Researcher: The target is Antigen 84 from Pseudoclavibacter: MRHRRFNVRSEDVRTKRFNALKFDGCYDVREVDQFLDQAAAALEGHENGEPDQAQIVTAHEVEAVKFTSRVYERGYSAQEVDVFLEELATALGSYESETGAEGVADA

The starting antibody Fv, numbered sequentially along each chain, is: VH: QVQLVQSGGEVKKPGASVKVSCKASGYNFTDYFISWVRQAPGQGLEWMGWIDPLDGDTKYAQKVQGRVSMTIDTHTSTANMELRSLRSDDTAVYYCAKLGDPPPNDNDESGMDVWGQGTTVTVSS VL: DVVMTQSPLSLPVTLGQPASISCRSSQSLLNDLGVNLLSWFQQRPGQSPRRLIYKASNRRSGVPDRFSGSGSGTDFTLKISRVEAEDVGVYYCMQLRDMIMTFGGGTKVEIK

The predicted pose of the binder on its target:
């Protein structure tokens, strides 16, 4: 079991690789890639202190995202993508709590 | 226009082999699997296997395992199915099919299903 | 191995009346992503098959809205709300689990 905060960085998202599966248990590659490109930009925004860029993707949006399942084609392992999305949401959520904490004592 | 065009019908004797070709056009051949399905006279559809044109990966139905070989020629965009040690109960129409996932919009024909016209193979003594 | 059972085997229908075809699998076709790995195919006399429904309930482009699919897990239904003469043919369900495709035995729809 891994216990980490702030481990996932924008570069980790850009270099992340998923196993390709066929028929069952996989997400559309283009949809995942496009979403993760946006999430990497948001993490980079947090890392560089750029609030407009950091808001491109929120932790909530990562938790809520849905990808098309592929059945007759190749796709990314949905299990591996889902695990990574949890790590990504944790990282984004940690930054968002720090930013929010500057204006809120205890929320 | 997305098409699968199959080779012509054949008459074979028991114990022989048959090779049915399936030439694809109108889409990126390596993006979609080719499935082979046969139908004996008056009978239902029976899946035989699929092949992934990108890497040559195959899966065969248990009933024909050991007698069937599916191959790809990416240069000619052609899938081939060979069935060996033919028996009279292999008499059927053999179809190739591209079974895709539907695209988000109706104008992307590359994701549409396409079936070949069928190839009749008759095995008789 | 997954066994697919269709009923009825033969379905005579009066033009303009509804038709209902049942398909049952020996194992659940609902995957971990909540997708039912079931398709419905139509084969008109003398023609290659064509897919009508994918993921149990989604109509392929160009398929008339009188066709609908329903069900989940092991029990699935194809309905034709008002049968037309062009709907004569054999209908097959097909499952796709573990990269294996299995057709049901077929249901012959004919006009009585």
């Amino acid at each position: 079991m891994r216990h980490r905060r702030f481990n996932v960085r924008s570069e980790d998202v850009r270099t992340k690789r998923f196993n390709a599966l066929k028929f069952d248990g996989c997400y559309d590659v283009r949809e995942v890639d496009q979403f993760l490109d946006q999430a990497a930009a948001a993490l980079e925004g947090h890392e560089n202190g750029e609030p407009d860029q950091a808001q491109i993707v929120t932790a909530h949006e990562v938790e809520a995202v849905k990808f098309t399942s592929r059945v007759y084609e190749r796709g990314y392992s949905a299990q591996e993508v889902d695990v990574f999305l949890e790590e990504l949401a944790t990282a984004l959520g940690s930054y968002e709590s720090e930013t929010g904490a500057e204006g809120v004592a205890d929320a | 226009q997305v098409q699968l065009v199959q080779s012509g019908g054949e008459v074979k004797k028991p114990g022989a082999s048959v090779k049915v070709s399936c030439k694809a056009s109108g889409y990126n051949f390596t993006d979609y699997f080719i499935s082979w399905v046969r139908q004996a006279p008056g009978q239902g559809l029976e899946w035989m296997g699929w092949i992934d044109p990108l890497d040559g990966d195959t899966k065969y139905a248990q009933k024909v395992q050991g007698r069937v070989s599916m191959t790809i020629d990416t240069h000619t965009s052609t899938a081939n199915m060979e069935l060996r040690s033919l028996r009279s109960d292999d008499t059927a129409v053999y179809y190739c099919a591209k079974l895709g996932d539907p695209p988000p919009n109706d104008n992307d024909e590359s994701g549409m299903d396409v079936w070949g016209q069928g190839t009749t193979v008759t095995v008789s003594s | 191995d997954v066994v697919m059972t269709q009923s009825p085997l033969s379905l005579p229908v009066t033009l303009g009346q509804p038709a209902s075809i049942s398909c049952r699998s020996s194992q659940s076709l609902l995957n971990d992503l909540g997708v039912n790995l079931l398709s419905w195919f139509q084969q008109r006399p003398g023609q290659s098959p064509r897919r009508l429904i994918y993921k149990a309930s989604n109509r392929r482009s160009g398929v008339p809205d009188r066709f609908s699919g329903s069900g989940s897990g092991t029990d699935f239904t194809l309905k034709i709300s008002r049968v037309e003469a062009e709907d004569v043919g054999v209908y097959y369900c097909m499952q796709l689990r573990d990269m294996i495709m299995t057709f049901g035995g077929g249901t012959k729809v004919e006009i009585k």

Modeller: Every structure here, and every gain, loss or lack of change in binding, is a computed estimate rather than a measurement.

Researcher: The first candidate has valine in place of light Leu96 and glycine in place of light Met99, both in CDR-L3. The leucine rests against target Phe23, Val71 and Tyr72, the methionine against Phe23. Does this do anything to binding?

Modeller: Yes, it is predicted to strengthen it, and this becomes the baseline. Val96 keeps target Phe23 and Tyr72, while Gly99 only grazes Phe23. New contacts appear, including heavy Phe33 against target Tyr72. Less bulk may let the target settle closer, though neither edit can be credited alone.

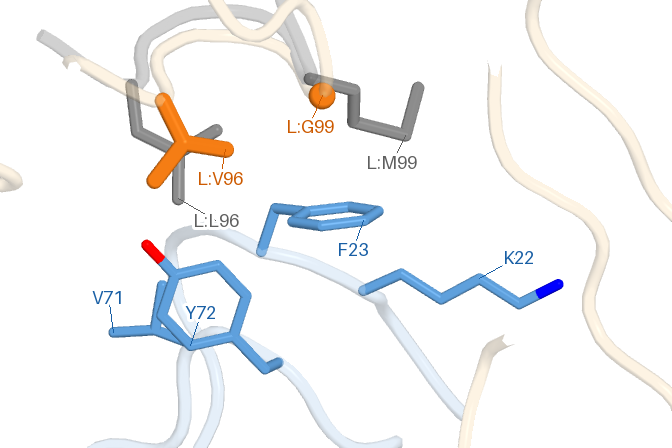
Valine at light 96 and glycine at light 99 near target Lys22, Phe23, Val71 and Tyr72, with old side chains gray, new ones orange and the target blue. The close-ups each come from a single predicted structure, whose polar contacts are dashed; the text goes by what most predictions agree on, which may be fewer bonds.

Researcher: Next is glycine in place of light Asp98, which lies near target Asp24. Does it gain or lose affinity?

Modeller: It gains predicted affinity and is carried forward. Gly98 has no stable contact, but light Leu37 now packs against target Asp24. Removing a negative charge beside another may ease repulsion.

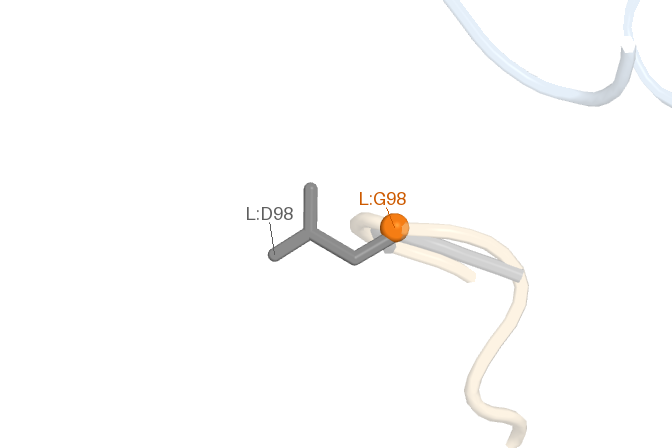
Glycine replacing light Asp98, with no target residue near enough to draw.

Researcher: Take isoleucine in place of heavy Leu99, which meets target Tyr72, and alanine in place of light Gly99, which grazes target Phe23. Better, worse or the same as the baseline?

Modeller: Worse, by prediction, so both are dropped. Ile99 still meets Tyr72 and Ala99 packs against Phe23, so the contacts don't explain the loss.

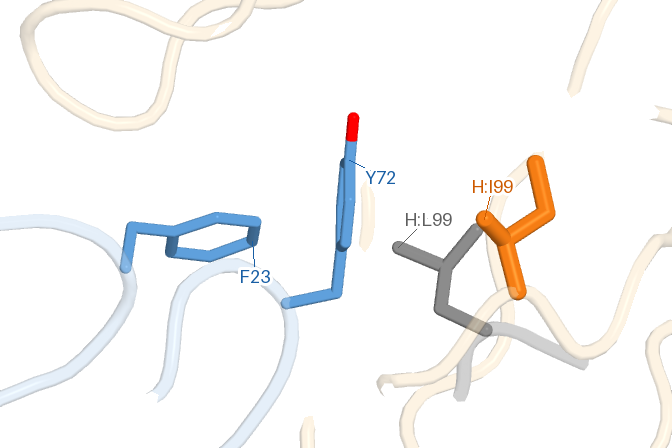
Isoleucine replacing heavy Leu99, with target Phe23 and Tyr72.

Researcher: With serine in place of heavy Gly111, a CDR-H3 residue without lasting target contact, which way does binding move?

Modeller: Downward in the model, and the glycine stays. Serine makes no stable contact either, but light Arg51 loses its hydrogen bond to target Tyr72, suggesting an indirect effect.

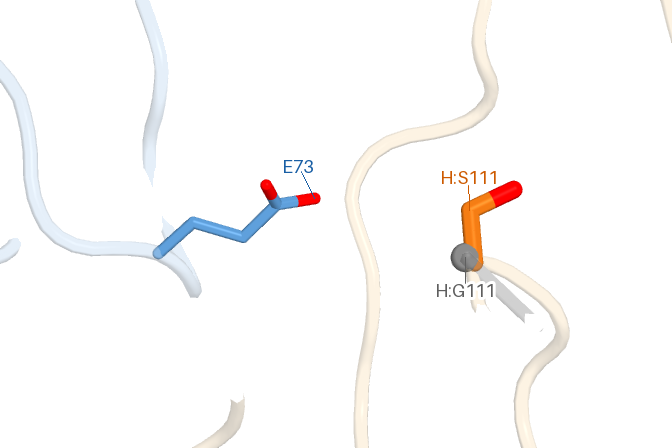
Serine replacing heavy Gly111, with target Glu73.

Researcher: Now tyrosine in place of heavy Phe33, which touches target Lys22, Phe23, Tyr72, Glu73 and Arg74, and phenylalanine in place of light Lys55, which hydrogen-bonds to the target's Ser69 backbone. A stronger binder or a weaker one?

Modeller: A weaker one is predicted, and the baseline stands. Tyr33 loses Glu73 and Arg74. Phe55 lies against target Ser69 and Val71, but its side chain cannot donate a hydrogen bond. Light Arg51 also loses its bond to Tyr72. The missing polar contacts may be the cost.

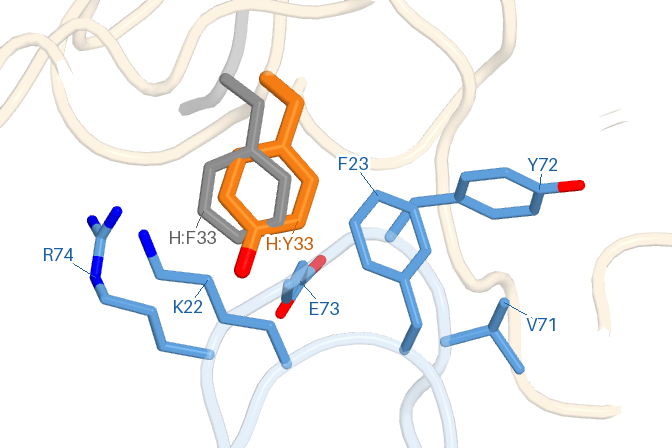
Tyrosine replacing heavy Phe33, with target Lys22, Phe23 and Val71 through Arg74.

Researcher: This candidate has arginine in place of heavy Asp57, isoleucine in place of heavy Leu99, alanine in place of light Leu37 and proline in place of light Val96. On the target, Asp57 pairs with Lys22, Leu99 touches Tyr72, Leu37 touches Asp24 and Val71, and Val96 touches Phe23 and Tyr72. Is binding affected?

Modeller: Yes, it is predicted to weaken greatly, and nothing is kept. The complex can't be placed reliably, so the new contacts are unknown. Arginine could repel Lys22, and the other edits could loosen hydrophobic packing.

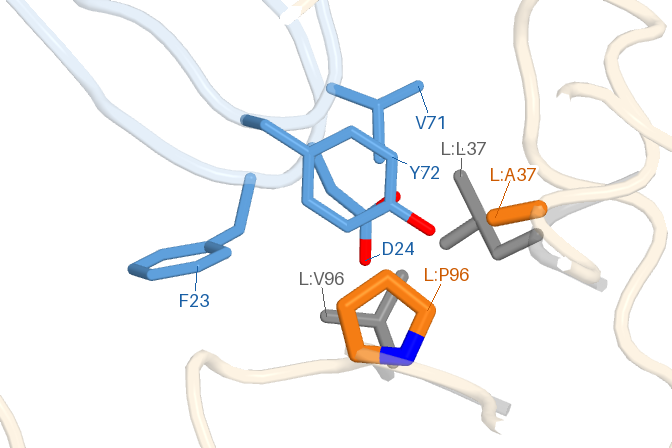
Proline at light 96 and alanine at light 37, with target Phe23, Asp24, Val71 and Tyr72.

Researcher: Consider isoleucine in place of heavy Phe33, glutamate in place of heavy Pro102, glutamate in place of light Asn58 and methionine in place of light Arg60. Phe33 touches target Lys22, Phe23 and Tyr72 through Arg74, Pro102 brushes target Arg70, and the light pair make no stable contact. Is affinity gained or lost?

Modeller: Gained, in the prediction, making this the baseline. Ile33 keeps only Lys22 and Phe23, the other new residues make no stable contact, and heavy Asp55 loses its salt bridge to Lys22. The contacts don't account for the gain, and no single edit is isolated.

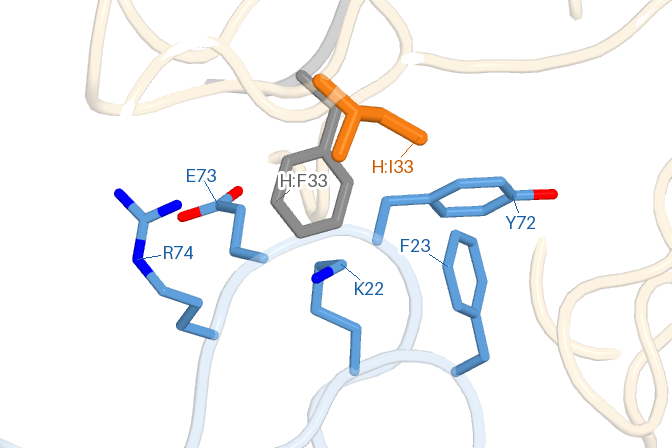
Isoleucine replacing heavy Phe33, with target Lys22, Phe23, Tyr72, Glu73 and Arg74.

Researcher: What about proline in place of heavy Glu102, which has no lasting contact, plus lysine in place of light Gly99, which grazes target Phe23? Better, worse or the same?

Modeller: It is predicted to be worse, so neither stays. Pro102 brushes target Arg70 and Lys99 packs against Phe23. The lysine may crowd that ring or bring positive charge too near target Lys22.

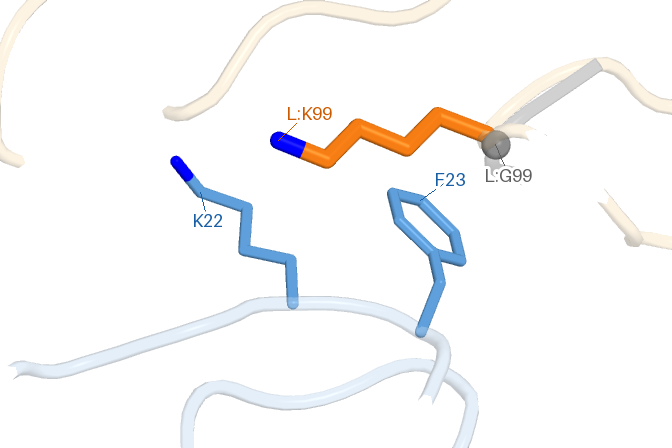
Lysine replacing light Gly99, with target Lys22 and Phe23.

Researcher: Next come glycine in place of light Leu33, which lies against target Gly25, Tyr27 and Ala78, and proline in place of light Tyr54, a framework residue with no stable contact. In which direction does binding go?

Modeller: Predicted binding deteriorates, and both are discarded. Neither new residue holds the target, and light Met94 loses target Tyr72. Glycine probably leaves the leucine's patch uncovered, though proline could also distort the framework.

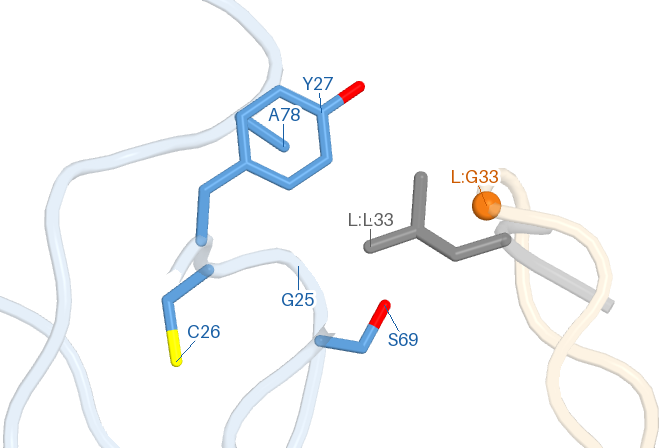
Glycine replacing light Leu33, with target Gly25, Cys26, Tyr27, Ser69 and Ala78.

Researcher: And proline in place of heavy Glu102 alone, where the glutamate holds nothing on the target? Stronger or weaker?

Modeller: Neither; it is expected to bind about equally, and the baseline keeps glutamate. Proline brushes target Arg70, and light Arg51 stops packing against target Tyr72. This points to light Lys99 as the likely cause of the earlier pair's loss, and suggests Glu102 added little to the gain it arrived with.

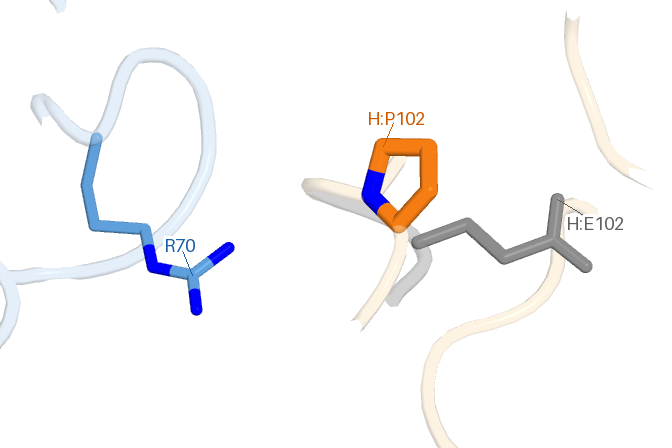
Proline replacing heavy Glu102, with target Arg70.

Researcher: Now valine in place of heavy Asp101 and tyrosine in place of light Arg97. Asp101 lies along target Arg70 through Glu73, hydrogen-bonding to the backbone of Val71, Tyr72 and Glu73 despite Glu73's like charge. Arg97 forms a salt bridge with target Asp24. Does binding change?

Modeller: Yes, it is computed to weaken sharply, and the baseline is retained. Val101 only skims Arg70 and Glu73, Tyr97 makes no stable contact, and heavy Ile33 loses target Lys22. Valine's side chain cannot accept hydrogen bonds and tyrosine lacks the positive charge. Both losses probably matter, in unknown shares.

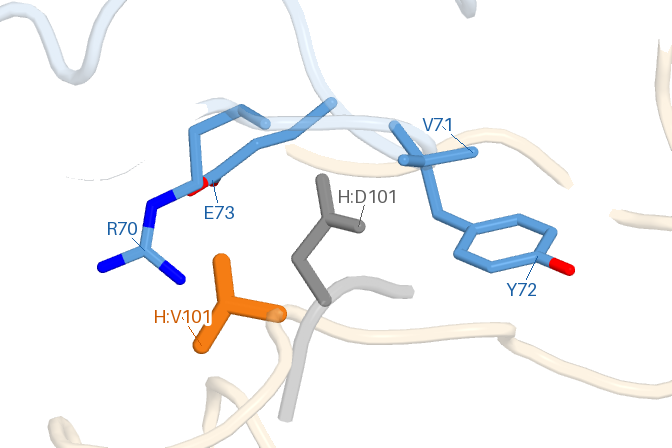
Valine replacing heavy Asp101, with target Arg70, Val71, Tyr72 and Glu73.

Researcher: Take glutamine in place of heavy Trp50, which covers target Lys22 and Phe23, and histidine in place of light Tyr54, which has no lasting contact. Does affinity rise or fall?

Modeller: Predicted affinity falls, so neither is adopted. Gln50 hardly reaches Phe23 and His54 holds nothing. Light Met94 loses target Tyr72, and light Met101 loses Phe23. Glutamine is probably a poor substitute for the broad aromatic face, although the histidine may contribute.

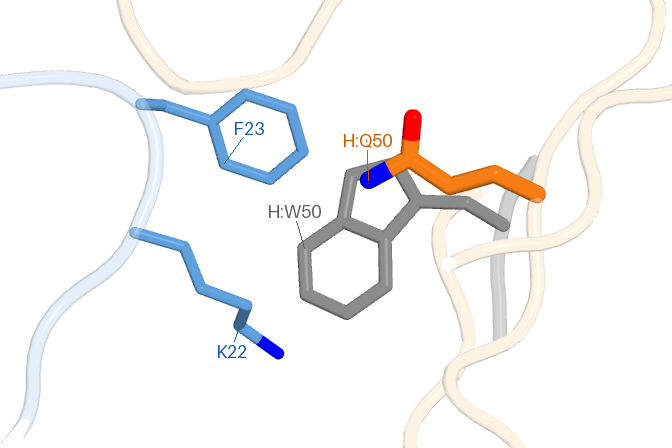
Glutamine replacing heavy Trp50, with target Lys22 and Phe23.

Researcher: How does threonine in place of heavy Gly111, with aspartate in place of light Gly98, compare? Neither glycine has a stable target contact.

Modeller: About the same in the model, leaving the baseline unchanged. Thr111 makes no stable contact, and Asp98 again sits near target Asp24. So that repulsion seems modest or dependent on context, and serine's earlier loss doesn't mean heavy 111 must be glycine.

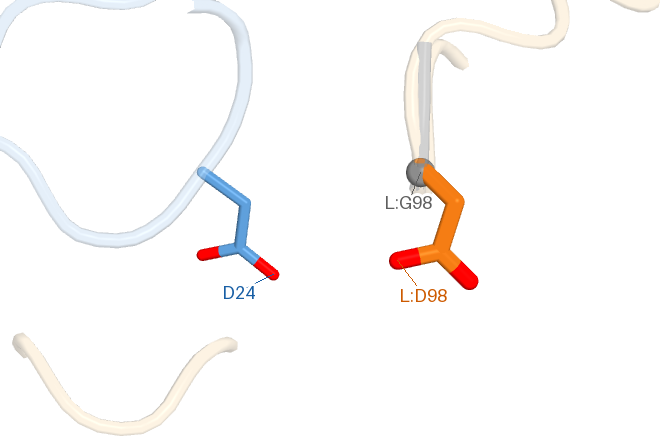
Aspartate replacing light Gly98, with target Asp24.

Researcher: This candidate has isoleucine in place of heavy Leu54, proline in place of heavy Gly100, glutamine in place of light Leu33 and alanine in place of light Val96. On the target, Leu54 meets Arg74, Gly100 skims Tyr72 and Glu73, Leu33 covers Gly25, Tyr27 and Ala78, and Val96 meets Phe23 and Tyr72. Which way does binding shift?

Modeller: Steeply downward, by prediction, and all are dropped. No trustworthy bound arrangement emerges. Proline might bend CDR-H3 beside heavy Asp101, while glutamine and alanine might weaken hydrophobic packing.

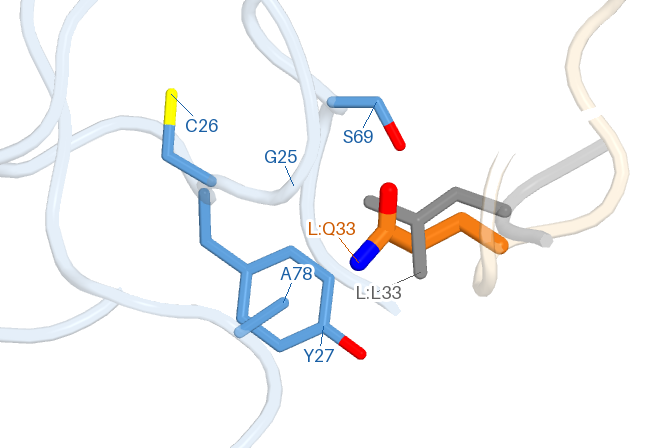
Glutamine replacing light Leu33, with target Gly25, Cys26, Tyr27, Ser69 and Ala78.

Researcher: Which design is best overall?

Modeller: The baseline with heavy Ile33 and Glu102, and light Glu58, Met60, Val96, Gly98 and Gly99. It is predicted to bind far better than the start, with moderate confidence in the interface.

Its sequence is: VH: QVQLVQSGGEVKKPGASVKVSCKASGYNFTDYIISWVRQAPGQGLEWMGWIDPLDGDTKYAQKVQGRVSMTIDTHTSTANMELRSLRSDDTAVYYCAKLGDEPPNDNDESGMDVWGQGTTVTVSS VL: DVVMTQSPLSLPVTLGQPASISCRSSQSLLNDLGVNLLSWFQQRPGQSPRRLIYKASERMSGVPDRFSGSGSGTDFTLKISRVEAEDVGVYYCMQVRGGIMTFGGGTKVEIK

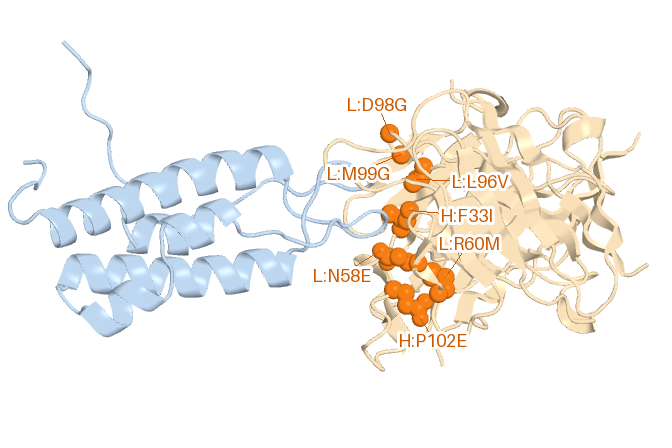
The whole final complex, target pale blue and binder pale orange, with side chains that differ from the start as orange spheres.

Researcher: What does this target want from a binder?

Modeller: The predictions favor gripping the target loops around Phe23 and Tyr72 with hydrophobic side chains: heavy Ile33, Trp50 and Leu99, and light Met94, Val96 and Met101, with light Leu33 covering target Tyr27 and Ala78.

They also favor matched polar partners: heavy Asp101 for the target's Val71 to Glu73 backbone, heavy Asp52 and Asp57 for target Lys22, Asp52 also for Arg74, light Arg97 for target Asp24, and light Lys55 for the target's Ser69 backbone. Glycine is favored at light 99 and, less firmly, at light 98.

They disfavor adding bulk at light 99, stripping light Leu33 or heavy Trp50 of hydrophobic surface, and removing or reversing the paired charges. Most of this is inferred from combined edits, so the verdict on any one position is tentative.